Target: cell division protein SepF, from Archaea.

Target sequence: MFFSDSIVEFRLFLGVIFLGLMDKMFKKQEDNVDIEEFLNNLDVEEETMVEDADAYVKPISLTGDEDTAMVIAELRKGNIILLNIGDLSKRNAIKLRDLVKQIRNVADEINGDIARISTERILVTPAKVKIIKRKE

Starting minibinder sequence: SEDDEEDASRRRLWRQLAALLKGILPDADVEAFPRDVRDDDGDPYRVRVIRITDPDDPDDDGASYAIVIQPEPVRR

The predicted pose of the binder on its target:
Amino acid sequence: MFFSDSIVEFRLFLGVIFLGLMDKMFKKQEDNVDIEEFLNNLDVEEETMVEDADAYVKPISLTGDEDTAMVIAELRKGNIILLNIGDLSKRNAIKLRDLVKQIRNVADEINGDIARISTERILVTPAKVKIIKRKE
Amino acid sequence: SEDDEEDASRRRLWRQLAALLKGILPDADVEAFPRDVRDDDGDPYRVRVIRITDPDDPDDDGASYAIVIQPEPVRR
Repeated sequence: MFFSDSIVEFRLFLGVIFLGLMDKMFKKQEDNVDIEEFLNNLDVEEETMVEDADAYVKPISLTGDEDTAMVIAELRKGNIILLNIGDLSKRNAIKLRDLVKQIRNVADEINGDIARISTERILVTPAKVKIIKRKE
Repeated sequence: SEDDEEDASRRRLWRQLAALLKGILPDADVEAFPRDVRDDDGDPYRVRVIRITDPDDPDDDGASYAIVIQPEPVRR
């Protein structure tokens, strides 16, 4: 097996993120009030939408095994998946749990993350994107 | 260069994700911002962050989630 600089960068990433981001993101909000920068970032997002349509974030409604296979394939490409689980969560929670478990297993294999970020949405990320959750 | 292309790719991902989250989570406060941090050796890194906070209780001290794009050196 070969090792790459990705392993070293990954350790630095975790260390830097944990120390700085945990303190700033979960304890203090007033230091991060950059309304002007936030608005400018939204404008830049619009500017890149069309010609840079190598879309690396994919919204997918999770309804069954075919959707799950697609999610896994996109995740292995390095894409971020934003799942809509609203319908399935109300109609068949057992199936939802099973599909999410399959997705979680793959996310764990590739050192990615998975988090339910709202009642109807789950975010699944590859290794280059981390989700840091407030303790619950 | 290839380093510039990787940085541009990470910025595009960060911006697209923030825009998508803001559009599909209209009840949440979605903020996107960079942060400059330093590793143990003092080398600067830029972290691209998306914070998702419950809009009904903004005084809760902290975001429910922080989504972080892999950092990259700010300076060589």

Every structure and binding effect described here is a computational prediction, not a measurement.

## Round 1: Arg51Tyr

Problem: Is Arg51Tyr predicted to enhance affinity, reduce it, or be neutral?

Solution: Neutral, in the model. Arg51, in the binder's second strand, rests against the target's Gln29, whereas tyrosine finds no lasting partner. The binder repositions, and its Gln70 side chain leaves the target's Lys128. The Gln29 contact appears dispensable. The starting design remains the parent, the best design so far, on which the next mutation is made.

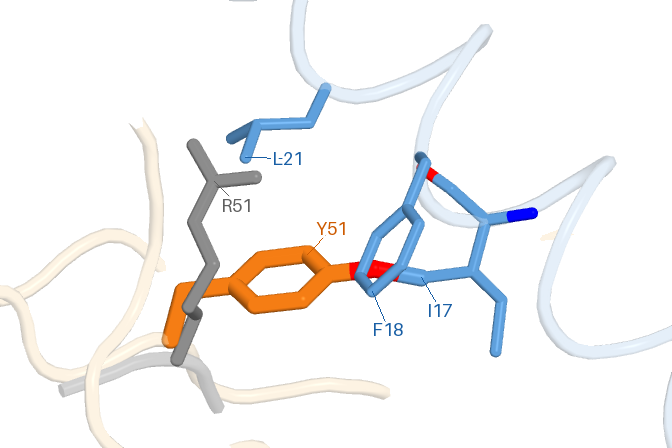
Arg51Tyr with target Ile17, Phe18 and Leu21, showing the old side chain in gray, the new in orange and target residues in blue. The close-ups each come from a single predicted structure, whose polar contacts are dashed; the description keeps to bonds found in a majority of the models.

## Round 2: Ala66Glu

Problem: What does Ala66Glu do to binding?

Solution: It strengthens predicted binding. Position 66 lies in the binder's third strand, its backbone hydrogen-bonded to the target's Ile132. Glutamate keeps that bond and trades alanine's contact with target Met25 for packing and a salt bridge with target Arg134. Reaching Arg134 with a longer side chain probably helps, although the binder also moves and sheds some contacts elsewhere. This variant becomes the parent.

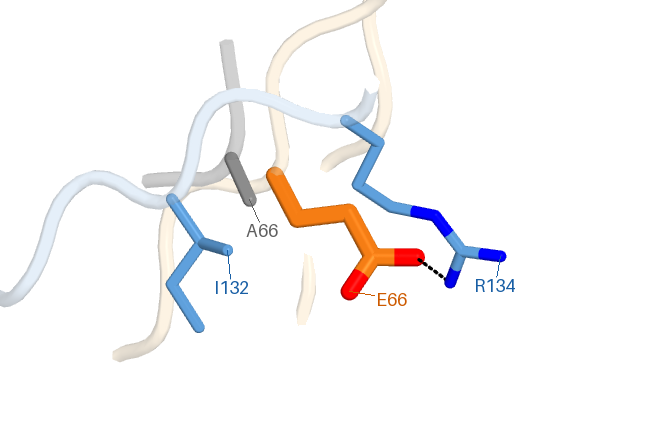
Ala66Glu with target Ile132 and Arg134.

## Round 3: Pro55Phe

Problem: Is Pro55Phe favourable or unfavourable for binding?

Solution: Neither; the prediction looks neutral. In this binder loop, neither proline nor phenylalanine holds a contact with the target, so the aromatic ring apparently has nothing to offer. The binder adjusts, bringing its Leu17 against target Ile80, without clear benefit. The parent stays.

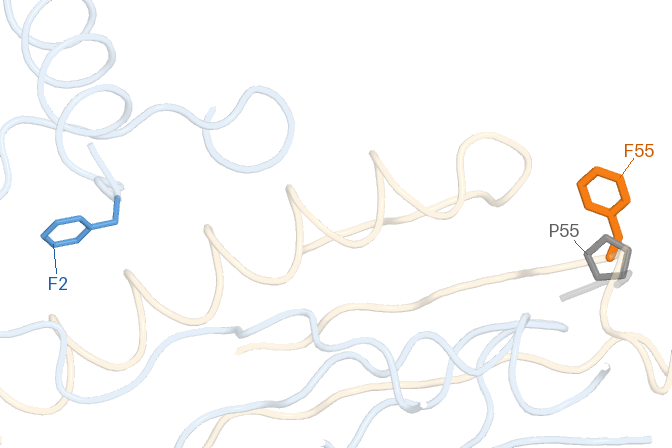
Pro55Phe with target Phe2.

## Round 4: Glu66Leu

Problem: What consequence does Glu66Leu have for binding?

Solution: None of note; predicted binding is about the same. Leucine loses the salt bridge but still lies against the target's Arg134 and keeps the backbone bond to its Ile132, in a shifted arrangement. This suggests that glutamate's advantage over alanine owes more to packing than to charge. Glu66 is retained.

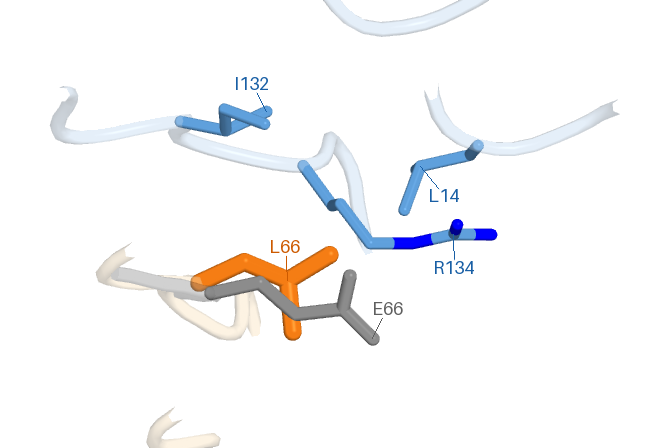
Glu66Leu with target Leu14, Ile132 and Arg134.

## Round 5: Leu17Tyr

Problem: Could Leu17Tyr weaken the interaction?

Solution: Unlikely; it is predicted to stay similar. Leu17, on the binder's helix, touches the target's Val57, and tyrosine reaches Ile80 as well. As the binder resettles, its Leu21 and Ile24 gain contacts, but its Ser9 and Arg12 lose their bonds to target Asp54, and its Leu13 leaves target Ile80. Gains and losses seem to cancel, and Leu17 stays.

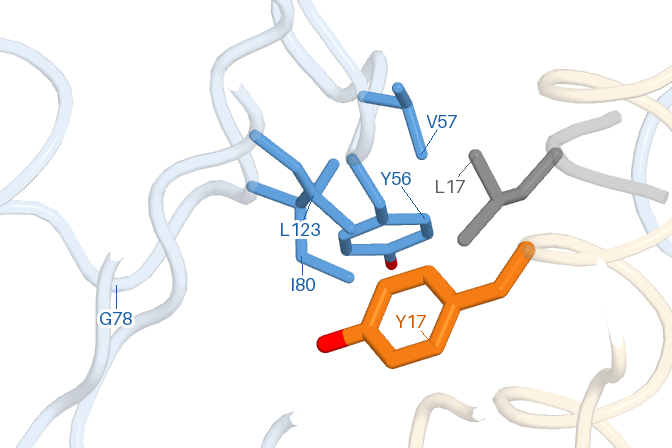
Leu17Tyr with target Tyr56, Val57, Ile80 and Leu123.

## Round 6: Arg15Asp

Problem: What's the verdict on Arg15Asp?

Solution: Neutral, with computed binding essentially unchanged. Arg15, in the binder's helix, leans on the target's Phe38, while the shorter aspartate has no persistent contact. Since the model tolerates both this loss and a charge reversal, the position probably contributes little. The parent is kept.

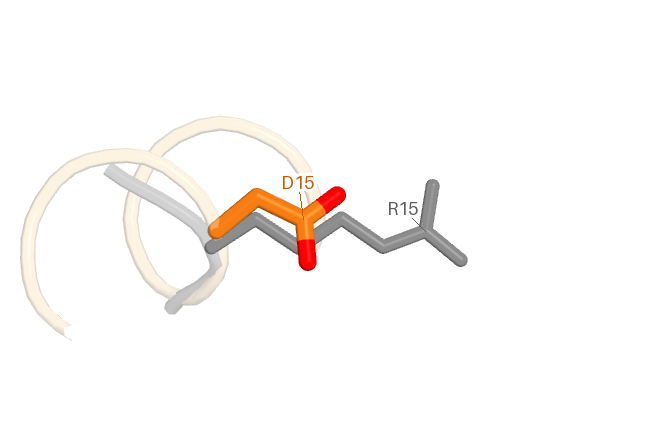
Arg15Asp, with no target residue near enough to draw.

## Round 7: Tyr65Trp

Problem: Would you class Tyr65Trp as affinity-enhancing, affinity-reducing or neutral?

Solution: Affinity-enhancing, by prediction. Tyr65, in the binder's third strand, sits against the target's Ala115, Ile117 and Lys133 and hydrogen-bonds to the backbone of its Arg116. Tryptophan gives up that bond but keeps the packing and extends it to target Ile131 and Ile132. Binder Leu17 also gains target Ile80. Covering more of this largely hydrophobic strand surface seems worth more than the hydrogen bond. Trp65 joins Glu66 in the parent.

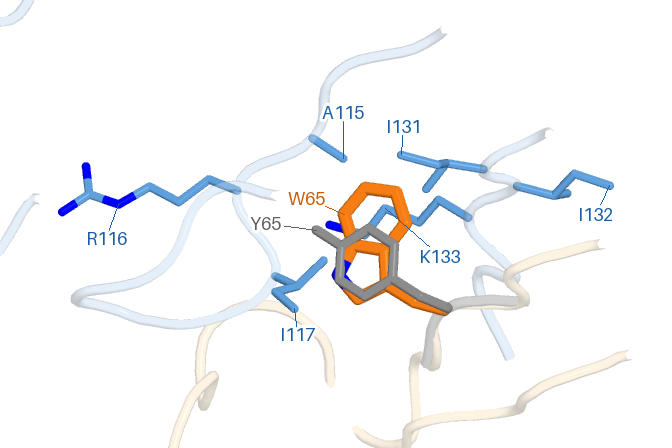
Tyr65Trp with target Ala115, Arg116, Ile117, Ile131, Ile132 and Lys133.

## Round 8: Leu17Phe

Problem: What does Leu17Phe do to binding?

Solution: It weakens binding in the model. Phenylalanine keeps leucine's contacts with target Val57 and Ile80 and adds Leu123. Along the binder's helix, however, Leu13 loses target Tyr56, and Gln16 loses both its packing and its hydrogen bond with target Val57. As with tyrosine on an earlier parent, a ring here seems to gain contacts at its neighbours' expense, this time at a net cost. Leu17 remains.

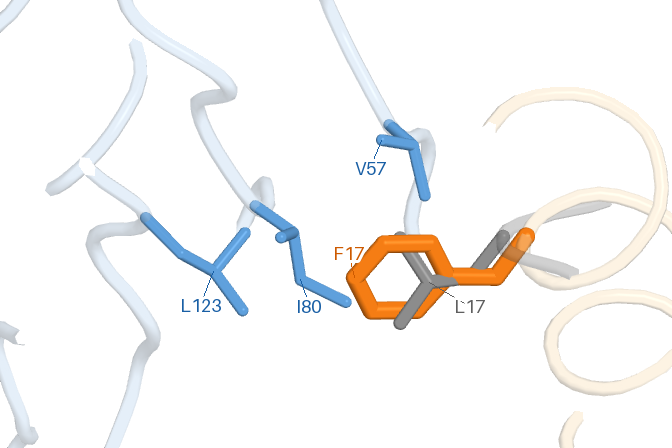
Leu17Phe with target Val57, Ile80 and Leu123.

## Round 9: Asp60Met

Problem: Is Asp60Met favourable or unfavourable for binding?

Solution: Favourable, as computed. Asp60, in a binder loop, forms a salt bridge with the target's Lys133, and methionine lies against that same lysine instead. Lysine has a long hydrocarbon stem, and covering it may pay better than pairing charges that water already stabilizes. Met60 is carried forward in the new parent.

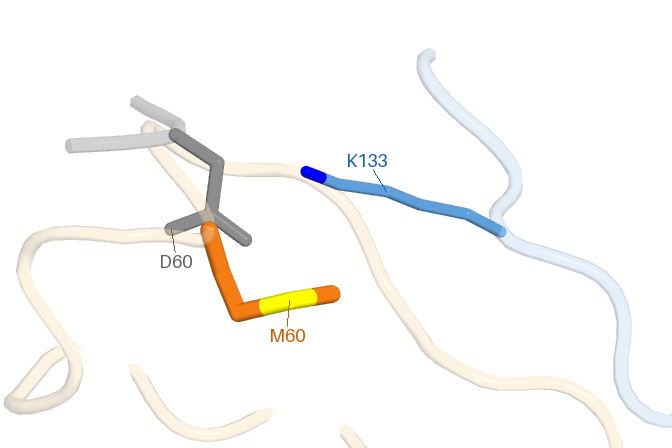
Asp60Met with target Lys133.

## Round 10: Ile24Glu

Problem: What consequence does Ile24Glu have for binding?

Solution: Little or none is predicted. Ile24, on the binder's helix, touches the target's Leu82 and Arg121. Glutamate keeps the Leu82 contact and forms a salt bridge with Arg121, while binder Ile52 picks up target Ile117. The charge pair appears to substitute for the packing without bettering it. Ile24 stays.

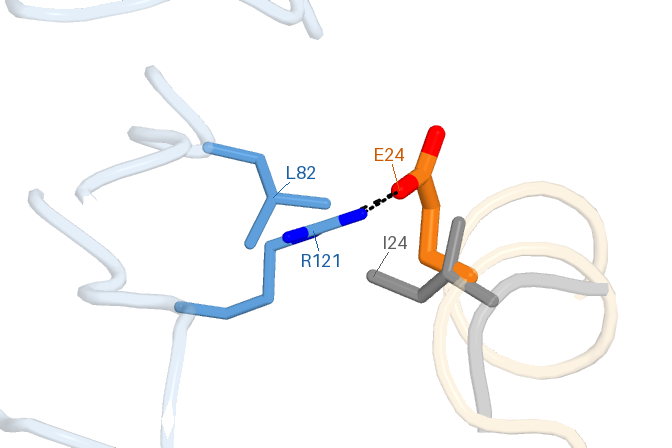
Ile24Glu with target Leu82 and Arg121.

## Round 11: Ser64Thr

Problem: Could Ser64Thr weaken the interaction?

Solution: Yes, the model suggests it does. Both residues make the same backbone hydrogen bond from the binder's third strand to the target's Arg134. With threonine, though, the binder moves and its Ala63 loses target Lys135. The extra methyl group may disturb the fit at this end of the strand. Ser64 is kept.

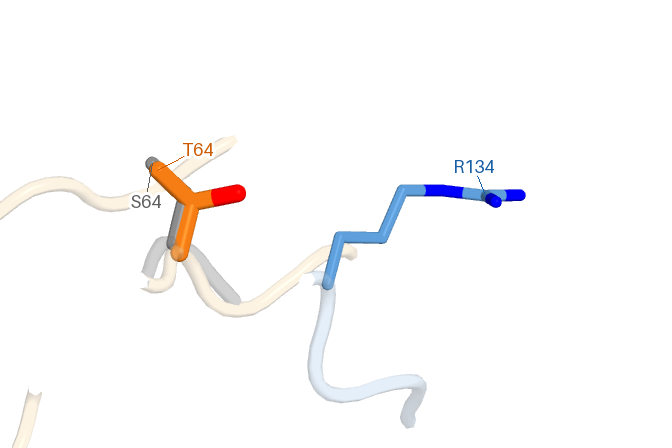
Ser64Thr with target Arg134.

## Round 12: Asp54Thr

Problem: What's the verdict on the binder mutation Asp54Thr?

Solution: Unfavourable, with weaker predicted binding. The aspartate, in a binder loop, has no stable contact with the target, and threonine only grazes target Ile117. Further along, binder Met60 and Ala63 both lose target Lys133, and Ala63 also loses Lys135. The aspartate may therefore matter indirectly, by holding the loop in shape. It stays in the parent.

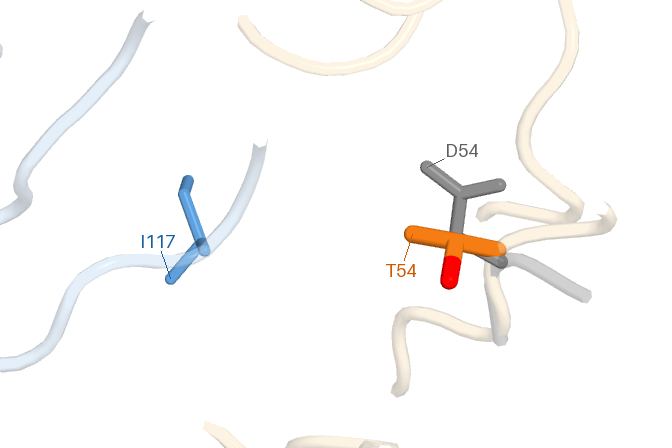
Asp54Thr with target Ile117.

## Round 13: Ile69Gln

Problem: Does Ile69Gln count as affinity-enhancing, affinity-reducing or neutral?

Solution: Neutral, by prediction. Ile69, in the binder's third strand, rests on the target's Val129, whereas the polar glutamine merely brushes target Lys128. Binder Trp14 now meets Val129, which may make up for the lost hydrophobic contact. The parent keeps Ile69.

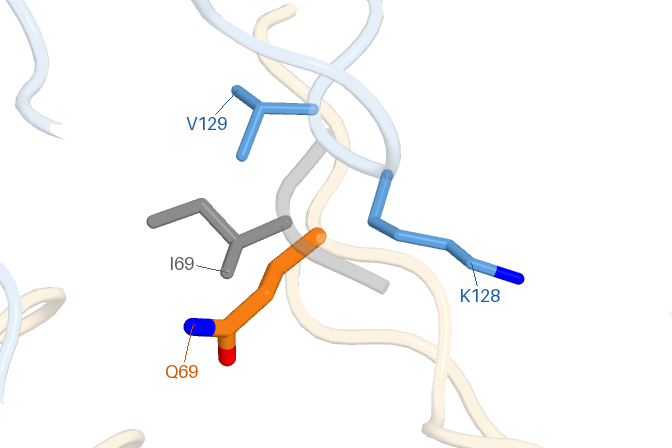
Ile69Gln with target Lys128 and Val129.

## Round 14: Ile67Phe

Problem: What does Ile67Phe do to binding?

Solution: It greatly weakens predicted binding. Ile67, midway along the binder's third strand, touches the target's Leu123, and phenylalanine adds Ile117 and Ile131. But the binder is displaced: its Leu13 exchanges target Tyr56 for Lys128, and its Met60 leaves target Lys133. The ring is probably too bulky for this space, despite its extra contacts. Ile67 remains.

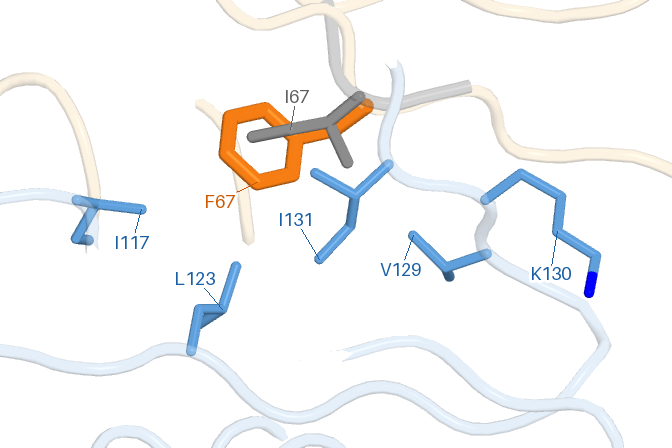
Ile67Phe with target Ile117, Leu123 and Ile131.

## Round 15: Ile24Phe

Problem: Is Ile24Phe favourable or unfavourable for binding?

Solution: Neither; it is computed to be neutral. Phenylalanine keeps isoleucine's contacts with target Leu82 and Arg121 and also reaches Pro59, while binder Ile52 again gains target Ile117. With aliphatic, acidic and aromatic residues faring alike, this helix position appears permissive. The parent is unchanged.

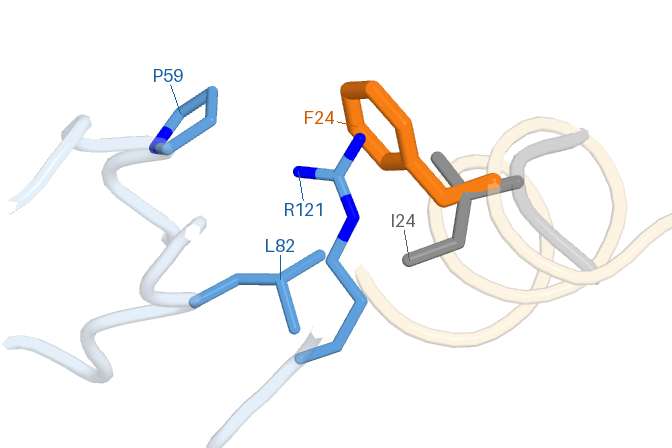
Ile24Phe with target Pro59, Leu82 and Arg121.

## Round 16: Leu13Tyr

Problem: What consequence does Leu13Tyr have for binding?

Solution: Predicted binding becomes much weaker. Leu13, on the binder's helix, nestles among the target's Ala55, Tyr56 and Ile80, and tyrosine keeps only Ile80. The binder shifts, and its Ser9 and Arg12 lose their hydrogen bond and salt bridge to target Asp54. The larger, more polar side chain probably cannot fit where leucine does and unseats this part of the helix. Leu13 is retained.

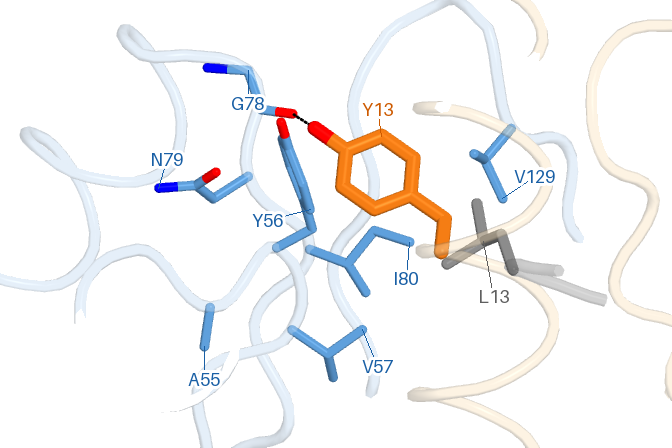
Leu13Tyr with target Ala55, Tyr56 and Ile80.

## What the predictions favor

The best design carries Asp60Met+Tyr65Trp+Ala66Glu. It is predicted to bind far better than the starting design, with a confidently modelled interface.

Final sequence: SEDDEEDASRRRLWRQLAALLKGILPDADVEAFPRDVRDDDGDPYRVRVIRITDPDDPDMDGASWEIVIQPEPVRR

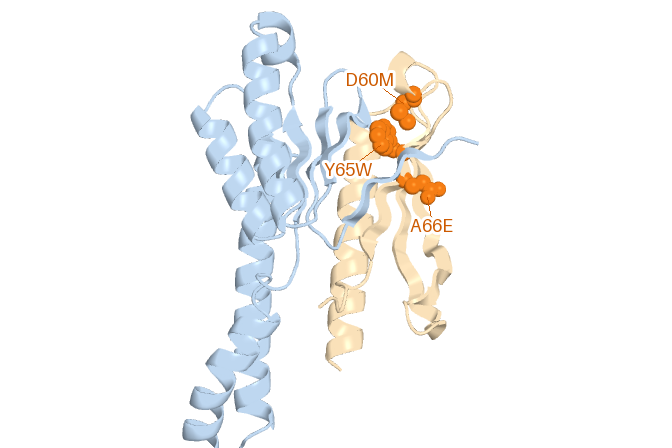
The final complex, with the target in pale blue, the binder in pale orange and the side chains that differ from the start as orange spheres.

The predictions favor a binder strand whose backbone, at positions 64, 66, 68 and 70, pairs with the target's Arg134, Ile132, Lys130 and Lys128. Along that strand they prefer serine to threonine at 64, tryptophan at 65 to cover the hydrophobic surface around target Ile117 and Ile131, and isoleucine at 67 against target Leu123. Position 66 does best with a side chain that reaches target Arg134, and glutamate and leucine serve about equally. In the preceding loop, the model favors methionine at 60 against target Lys133 and keeping aspartate at 54.

On the binder's helix, the predictions favor leucines at 13 and 17, facing the target's Tyr56, Val57 and Ile80 region, with Ser9 and Arg12 bonded to target Asp54. Binder positions 15, 24, 51, 55 and 69 tolerate the changes tried.

The mutations to avoid are above all tyrosine at 13 and phenylalanine at 67, followed by phenylalanine at 17 and threonine at 54 or 64. Each comes with lost contacts elsewhere in the modelled interface, so a new side chain should be judged by what its neighbours keep as well as by what it touches.